Mutations in a minibinder designed against a DUF1289 domain-containing protein

The target was a DUF1289 domain-containing protein from a BD1-7 clade bacterium. Its binding site lay mainly on two helical stretches, one in the first half of the chain and one near the C-terminus, where hydrophobic side chains sat among charged ones.

Target sequence: MELKTVKTPCVGICSTGIGDEVCRGCKRFSHEVIHWNGYDYEQKALIESRLVGLLTQIIRNKFEIVDEGLMRWQIDQQPIEVPMHRDLYCQAYTLIKAGASQISDPAEFGFRVLPASIHKDLKTLCFDIDTEYYALSVAHYQRCFVDFGSRSA

The starting design was a 91-residue helical minibinder: SKRDERILRSFVRKFKRILQKIEAGQASEELAAEFERIADEFKSFLRKADLRGDAKARSLKTLALMYVSAIYVGLDAWAIREAAKRGLIHN

Co-folded model of the target and the binder:
């Protein structure tokens, strides 16, 4: 029988998370990092769905994959581990981030930078994606776990 | 209480169905309105309920909120795509 699992999105030490509501690396909420090993598959899958959904939307505002076959081929050719279980945009982001200083022509990798971002280099663009991902994750935490059902509404 | 647990399971089931529809590409204004009605009911329940003595109910509340969180992400993405189709925004 195939056991279902969700790969842990941890990218660093977030043992307590007391200082931040959101882990700066993996963007899980601090209570999710603390309780991760106690979650079942359904709970882990829901957290993963949020993480992928937020990140994919942010990436789609900056890049477009114009040749999926070429993107998948480039991912396969590079000595870089990508999250193969995630949306192709998330996989592409991992590749582009790792190669940001080395990729001179996005077309060779099957993507283009969208017009709003065309004058930024890839390293700056990846930094902007991460910054936005953190900011949106914090806002999302506030909406769902702080303000939801509160008297402020 | 066992009543609170049943109510929370009902919310979890409703949110799970909504998320499944979103993931199947079936987001719509009608589904978003349905979600908001159910979310408002859930908010009202949470303001009134005392779950401190019921660990199972608190676990179900957390699960329901995990669904709500995923639904918000999916509906936000859908809304942006709809606005782009109408020419109200650009990506």
């Amino acid at each position: 029988m195939e056991l279902k699992t969700v790969k842990t999105p941890c990218v660093g030490i977030c043992s307590t998370g007391i200082g931040d509501e959101v882990c700066r690396g993996c963007k899980r909420f601090s209570h999710e990092v603390i309780h991760w090993n106690g979650y079942d598959y359904e709970q882990k899958a829901l957290i993963e769905s949020r993480l992928v959904g937020l990140l994919t939307q942010i990436i789609r505002n900056k890049f477009e994959i114009v040749d999926e076959g070429l993107m998948r081929w480039q991912i396969d050719q590079q000595p870089i581990e990508v999250p193969m279980h995630r949306d192709l945009y998330c996989q592409a982001y991992t590749l582009i981030k790792a190669g940001a200083s080395q990729i001179s022509d996005p077309a060779e990798f099957g993507f283009r930078v969208l017009p709003a971002s065309i004058h930024k280099d890839l390293k700056t663009l990846c930094f902007d994606i991460d910054t936005e991902y953190y900011a949106l994750s914090v806002a999302h935490y506030q909406r769902c776990f702080v303000d939801f059902g509160s008297r402020s509404a | 209480s066992k009543r609170d647990e049943r109510i929370l399971r009902s919310f979890v089931r409703k949110f799970k169905r909504i998320l499944q529809k979103i993931e199947a590409g079936q987001a719509s204004e009608e589904l978003a309105a349905e979600f908001e009605r159910i979310a408002d009911e859930f908010k009202s329940f949470l303001r009134k309920a005392d779950l401190r003595g019921d660990a199972k109910a608190r676990s179900l509340k957390t699960l329901a909120l995990m669904y709500v969180s995923a639904i918000y992400v999916g509906l936000d993405a859908w809304a942006i795509r709809e606005a782009a189709k109408r020419g109200l925004i650009h990506n």

All structures and binding effects described here were model predictions, and experiments might show something different.

The binder's third helix supplied most of the starting interface. Its M66 and Y67 lay against target L46, its S69 hydrogen-bonded to target H140, and its Y72 and D76 met target R143. Binder V73 rested on target R50, G53 and L54, and binder I80 on target Q57. Binder F42, K43 and L46 in the second helix, with L65 and V68 in the third, surrounded target F148. Each round mutated the working design, meaning the best binder so far, and was compared with it.

Round 1 combined L19M and E23Q in the first helix with Y67W in the third, and predicted affinity fell sharply. Tryptophan still lay against target E42 and L46 but lacked the tyrosine's hydrogen bond to E42, and binder S69 lost its bonds to target H140. The first-helix positions had only grazed the target, making Y67W the likeliest cause, although it was not tested alone.

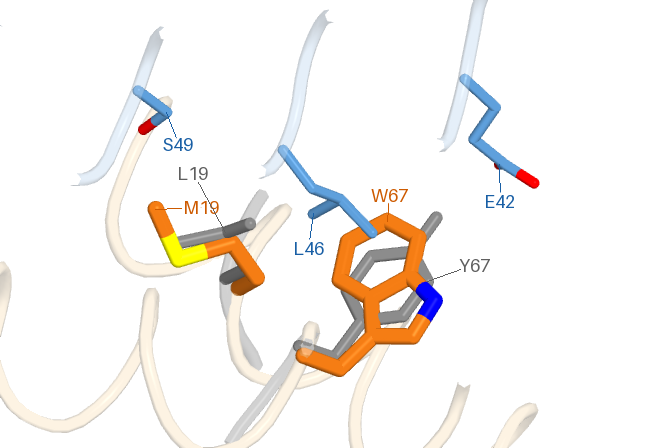
Binder mutations Y67W and L19M beside target E42, L46 and S49, with old side chains in gray, new ones in orange and target residues in blue. Only one of the repeated predictions is pictured each time, with dashes for its possible hydrogen bonds; the description keeps to bonds found in a majority of the models.

Round 2 introduced G53N in a binder loop and left predicted affinity essentially unchanged. Neither glycine nor asparagine made a lasting contact with the target, so the added amide apparently had nothing to offer the interface. The mutation was not kept.

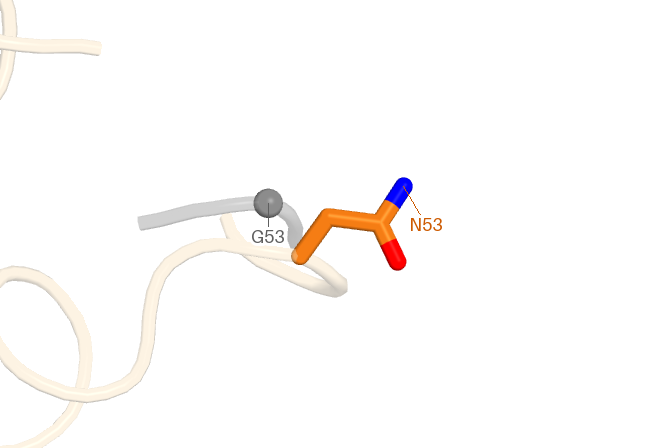
Binder mutation G53N, with no target residue near enough to be drawn.

In round 3, A39M in the second helix, with M66V and Y67N in the third, gave a large predicted loss. The binder could no longer be placed reliably on the target, so the new contacts were unknown. M66 and Y67 had together covered target Y39, E42, Q43 and L46, and shortening both plausibly removed too much of that cover. A39M, near target F148, may also have contributed.

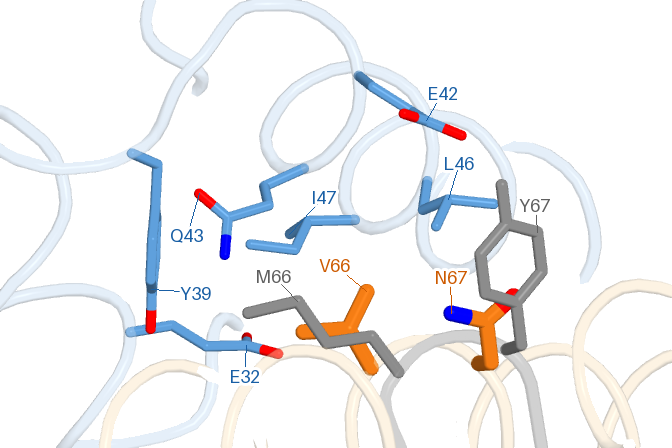
M66V and Y67N with target Y39, E42, Q43 and L46.

Round 4 made M66W, Y67S and S69A, all in the third helix, and scored far below the working design. The tryptophan reached further than methionine and hydrogen-bonded to target E32. However, serine 67 gave up the bond to target E42 and only brushed target L46, while alanine 69 lay against target R50 and C144 without bonding to H140. The three effects could not be separated in this round.

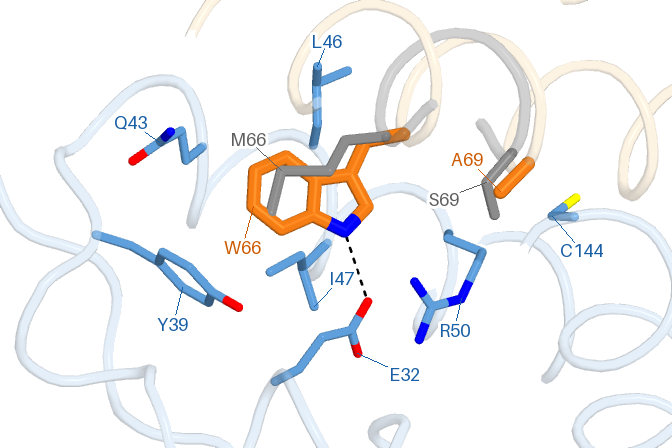
M66W and S69A among target E32, Y39, L46, R50 and C144.

With F42M and R47F in the second helix and L65V in the third, round 5 scored level with the working design. Methionine 42 and valine 65 both remained against target F148, and the valine also touched target C144. Phenylalanine 47 lost the arginine's faint contacts with the target's tail. The cluster around target F148 thus seemed to accept other hydrophobic side chains, but the mutations were not adopted.

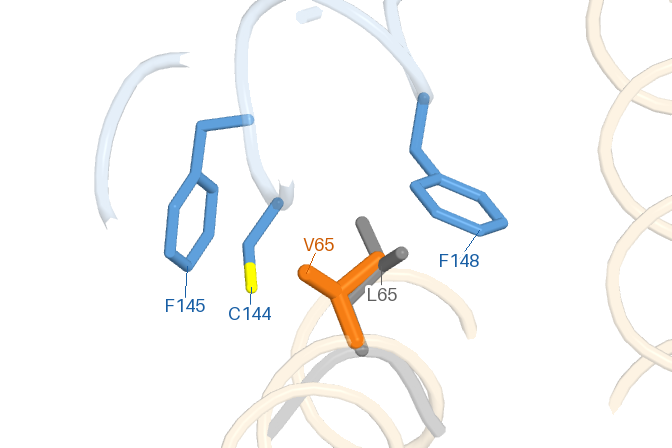
L65V next to target C144, F145 and F148.

Round 6 brought together R47Y in the second helix and Y72Q and A77T in the third, for a predicted loss. The ring of Y72 had spanned target H140, R143, C144 and F148, whereas glutamine reached only R143. Binder S69 also lost its bonds to target H140. Tyrosine 47 picked up target R151, and threonine 77 stayed marginal. Removal of the broad aromatic surface was a reasonable, though unproven, explanation.

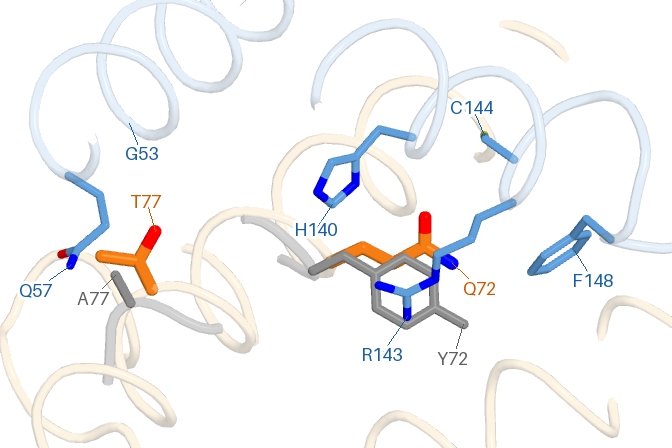
Y72Q and A77T with target Q57, H140, R143, C144 and F148.

Predicted affinity held steady in round 7, which tested L63Y in the third helix. Leucine had only skimmed the target, while tyrosine hydrogen-bonded to target E42 and rested on target Q43 and L46. Binder Y67 meanwhile stopped packing against that glutamate, so the two tyrosines may have competed for one patch. The starting sequence remained the working design.

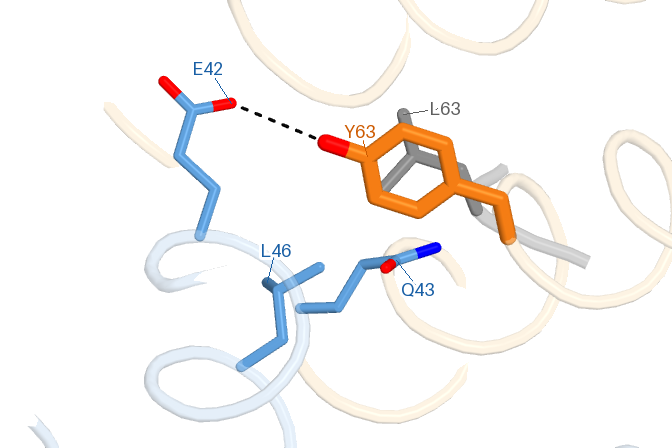
L63Y beside target E42, Q43 and L46.

Round 8 combined R37K in the second helix with S69G and R86K in the third, and predicted affinity rose. Positions 37 and 86 had no stable target contact before or after. Glycine 69 surrendered the serine's hydrogen bonds to target H140 and only lightly touched target R50 and C144. Elsewhere, binder K61 gained a hydrogen bond to target S150 and binder M66 reached target I47, suggesting that the helix had settled differently. All three mutations entered the working design.

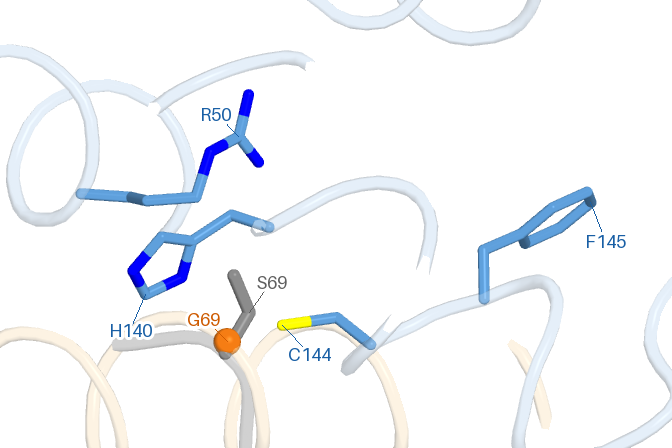
S69G facing target R50, H140, C144 and F145.

The third-helix mutation A70W, in round 9, scored below the new working design. Alanine had made slight contact with target L46 and S49, whereas tryptophan spread over target S49, R50 and G53. The extra contact did not itself explain the loss, but the large ring may have fitted poorly so close to the target helix.

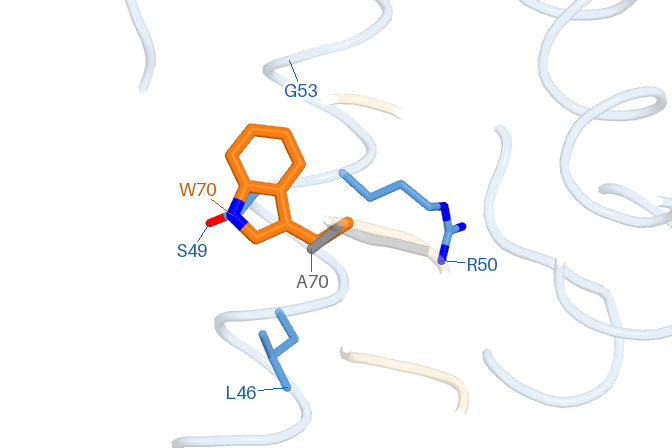
A70W against target L46, S49, R50 and G53.

Round 10 made the reversion G69S, and the result was a predicted loss. Serine recovered its hydrogen bonds to target H140, while binder K61 lost its bond to target S150. Because both new lysines stayed in place, this comparison isolated a benefit from glycine. Room for the helices to pack was apparently worth more than the serine's bonds, perhaps because burying a hydroxyl also means stripping water from it. Glycine was retained.

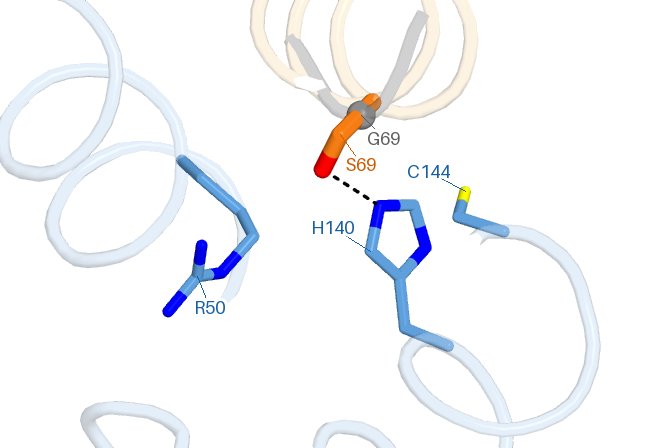
G69S with target R50, H140 and C144.

In round 11, M66W alone caused a steep fall in predicted affinity. Tryptophan kept the methionine's contacts with target Y39, Q43, L46 and I47, and added target F145 and a hydrogen bond to target E32. Further along the helix, binder V73 lost contact with target R50. The rigid ring may have disturbed a fit that flexible methionine allowed, and it probably contributed to the loss in round 4 as well.

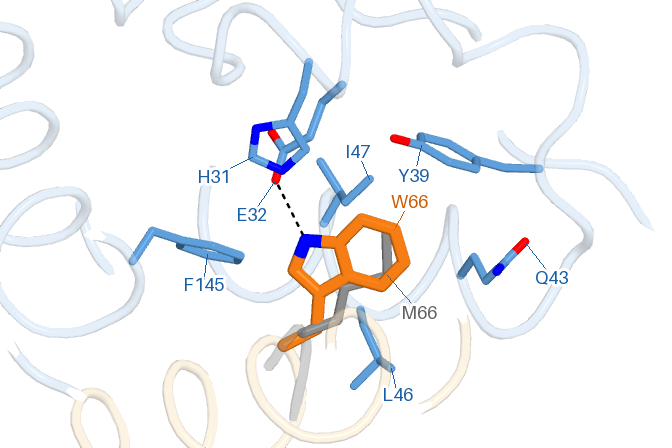
M66W among target E32, Y39, Q43, L46, I47 and F145.

Round 12 placed A55S, Y72M and V73I in the third helix and produced a large predicted loss. Position 55 stayed clear of the target. Methionine 72 kept target R143 but lost C144, and isoleucine 73 added target H140 to the valine's contacts. As in round 6, replacing Y72 narrowed its footprint, although crowding by the larger isoleucine could also have mattered.

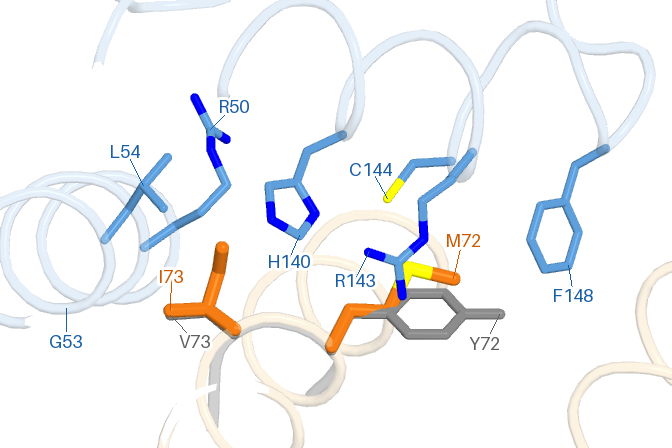
V73I and Y72M with target R50, G53, L54, H140, R143 and C144.

Round 13, carrying K16Q in the first helix and K61G and M66F in the third, scored below the working design. Glutamine 16 gained a hydrogen bond to target E42, but glycine 61 lost the one to target S150 and may have loosened its own helix. Phenylalanine 66 kept the methionine's partners and, like tryptophan, extended to target E32. This was consistent with an aromatic ring being too bulky there, without establishing it.

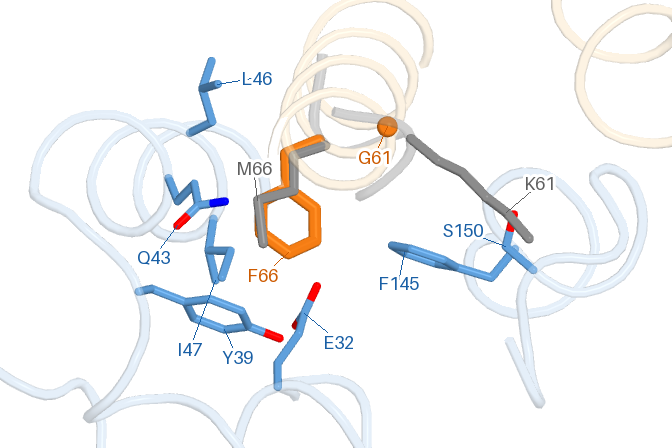
M66F and K61G near target E32, Y39, Q43, L46, I47 and S150.

Round 14 tested A70V and gave a predicted gain. Where alanine had scarcely reached target L46 and S49, valine sat against both, with no other contact changing. Its two additional carbons probably filled a small gap beside the target leucine without demanding the space that tryptophan had. V70 was carried forward.

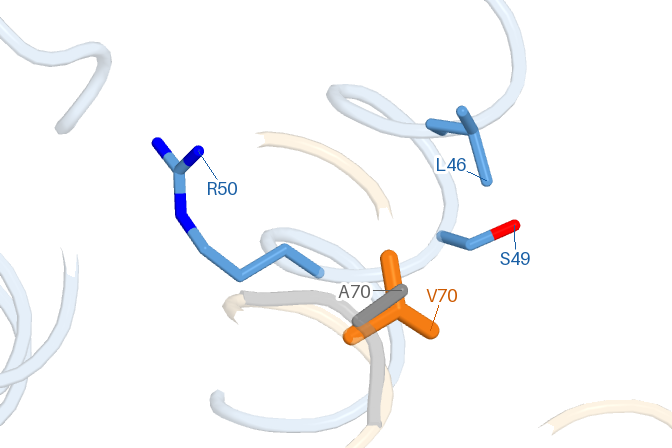
A70V beside target L46, S49 and R50.

Predicted affinity fell a long way with V70H in round 15. Histidine touched target S49 and R50 but not L46, and binder A39, Y67 and V73 lost packing against target F148, E42 and G53, respectively. A larger, more polar ring seemed both to abandon the hydrophobic contact and to shift the wider interface.

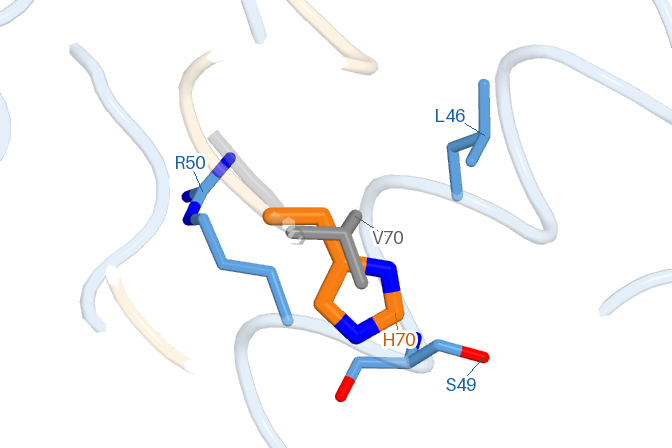
V70H with target L46, S49 and R50.

In round 16, A39V in the second helix, with T62M and V70Q in the third, scored far below the working design. Valine 39 stayed on target F148, and methionine 62 gained target F145. Glutamine 70 hydrogen-bonded to the backbone of target R50 but left target L46, and the bond from binder K61 to target S150 disappeared. The resemblance to histidine pointed to position 70, though the other mutations could not be excluded.

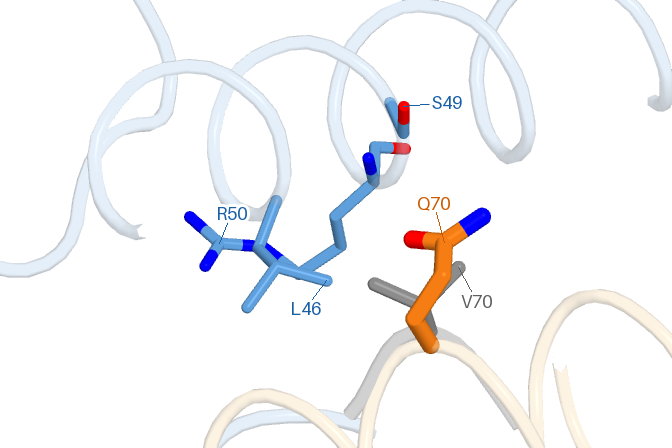
V70Q near target L46, S49 and R50.

Round 17 lengthened an acidic side chain in the third helix with D76E, making no appreciable difference to predicted affinity. Glutamate preserved both the salt bridge to target R143 and the hydrogen bond to target H140, suggesting that a carboxylate could serve at either length. Aspartate stayed in the working design.

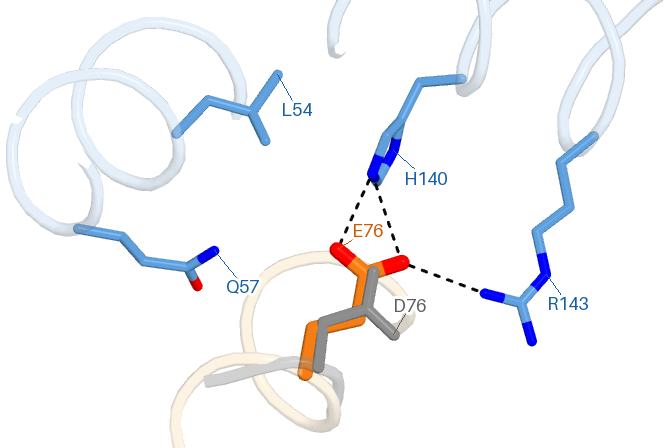
D76E with target L54, Q57, H140 and R143.

Round 18 introduced K61Y, L63N and M66L along the third helix and scored on a par with the working design. Tyrosine 61 exchanged the lysine's hydrogen bond for packing against target S150 and A153, and asparagine 63 traded contact with target E42 for a bond to Q43. Leucine 66 held target Q43, L46 and I47 but lost Y39. Leucine therefore appeared acceptable in this company, although gains and losses might have cancelled. The set was not kept.

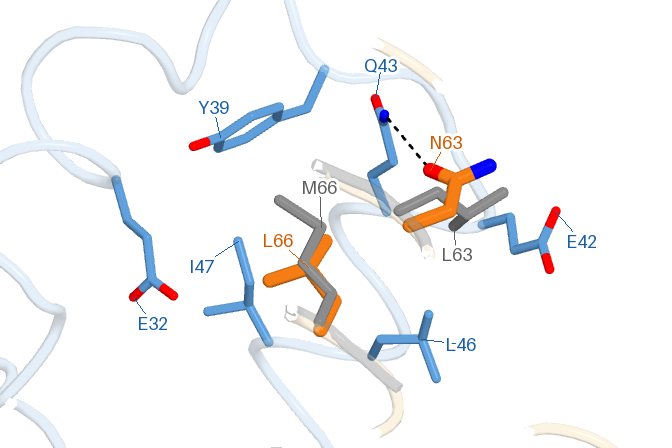
M66L and L63N among target Y39, E42, Q43, L46 and I47.

The best design overall came from round 14 and carried R37K, S69G, A70V and R86K. Its predicted affinity was far above that of the starting design, and its interface was modelled with confidence.

Final sequence: SKRDERILRSFVRKFKRILQKIEAGQASEELAAEFEKIADEFKSFLRKADLRGDAKARSLKTLALMYVGVIYVGLDAWAIREAAKKGLIHN

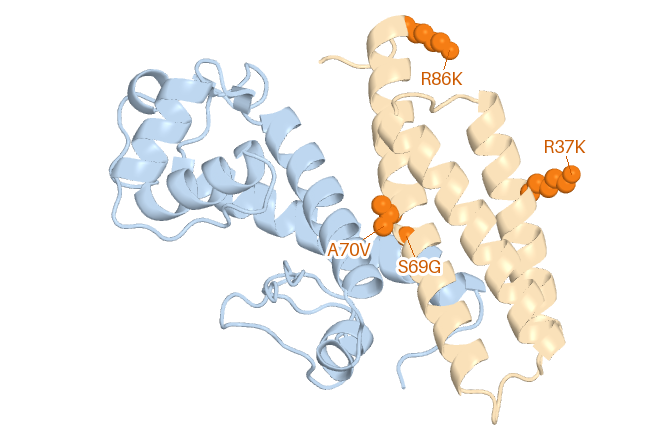
The final complex, with the target in pale blue, the binder in pale orange and the side chains that differ from the start as orange spheres.

Taken together, the predictions favored a closely fitted third helix on the binder. The clearest preferences were glycine over serine at position 69 and a compact hydrophobic valine at 70, against target L46 and S49. Position 66 suited a flexible aliphatic side chain, methionine or perhaps leucine, against target Q43, L46 and I47. Combined mutations argued for keeping tyrosine at 67, bonded to target E42, and at 72, across target R143 and C144, with binder V73 alongside. Either acidic residue at 76 served target H140 and R143, and hydrophobic side chains at binder 42, 46, 65 and 68 enclosed target F148, with some latitude at 42 and 65.

The predictions disfavored tryptophan, and possibly phenylalanine, at binder position 66, bulky or polar side chains at 70, and every combination that removed Y67 or Y72. Extra contacts and hydrogen bonds often accompanied a predicted loss, so the better guide for this target appeared to be how well each side chain matched the space available.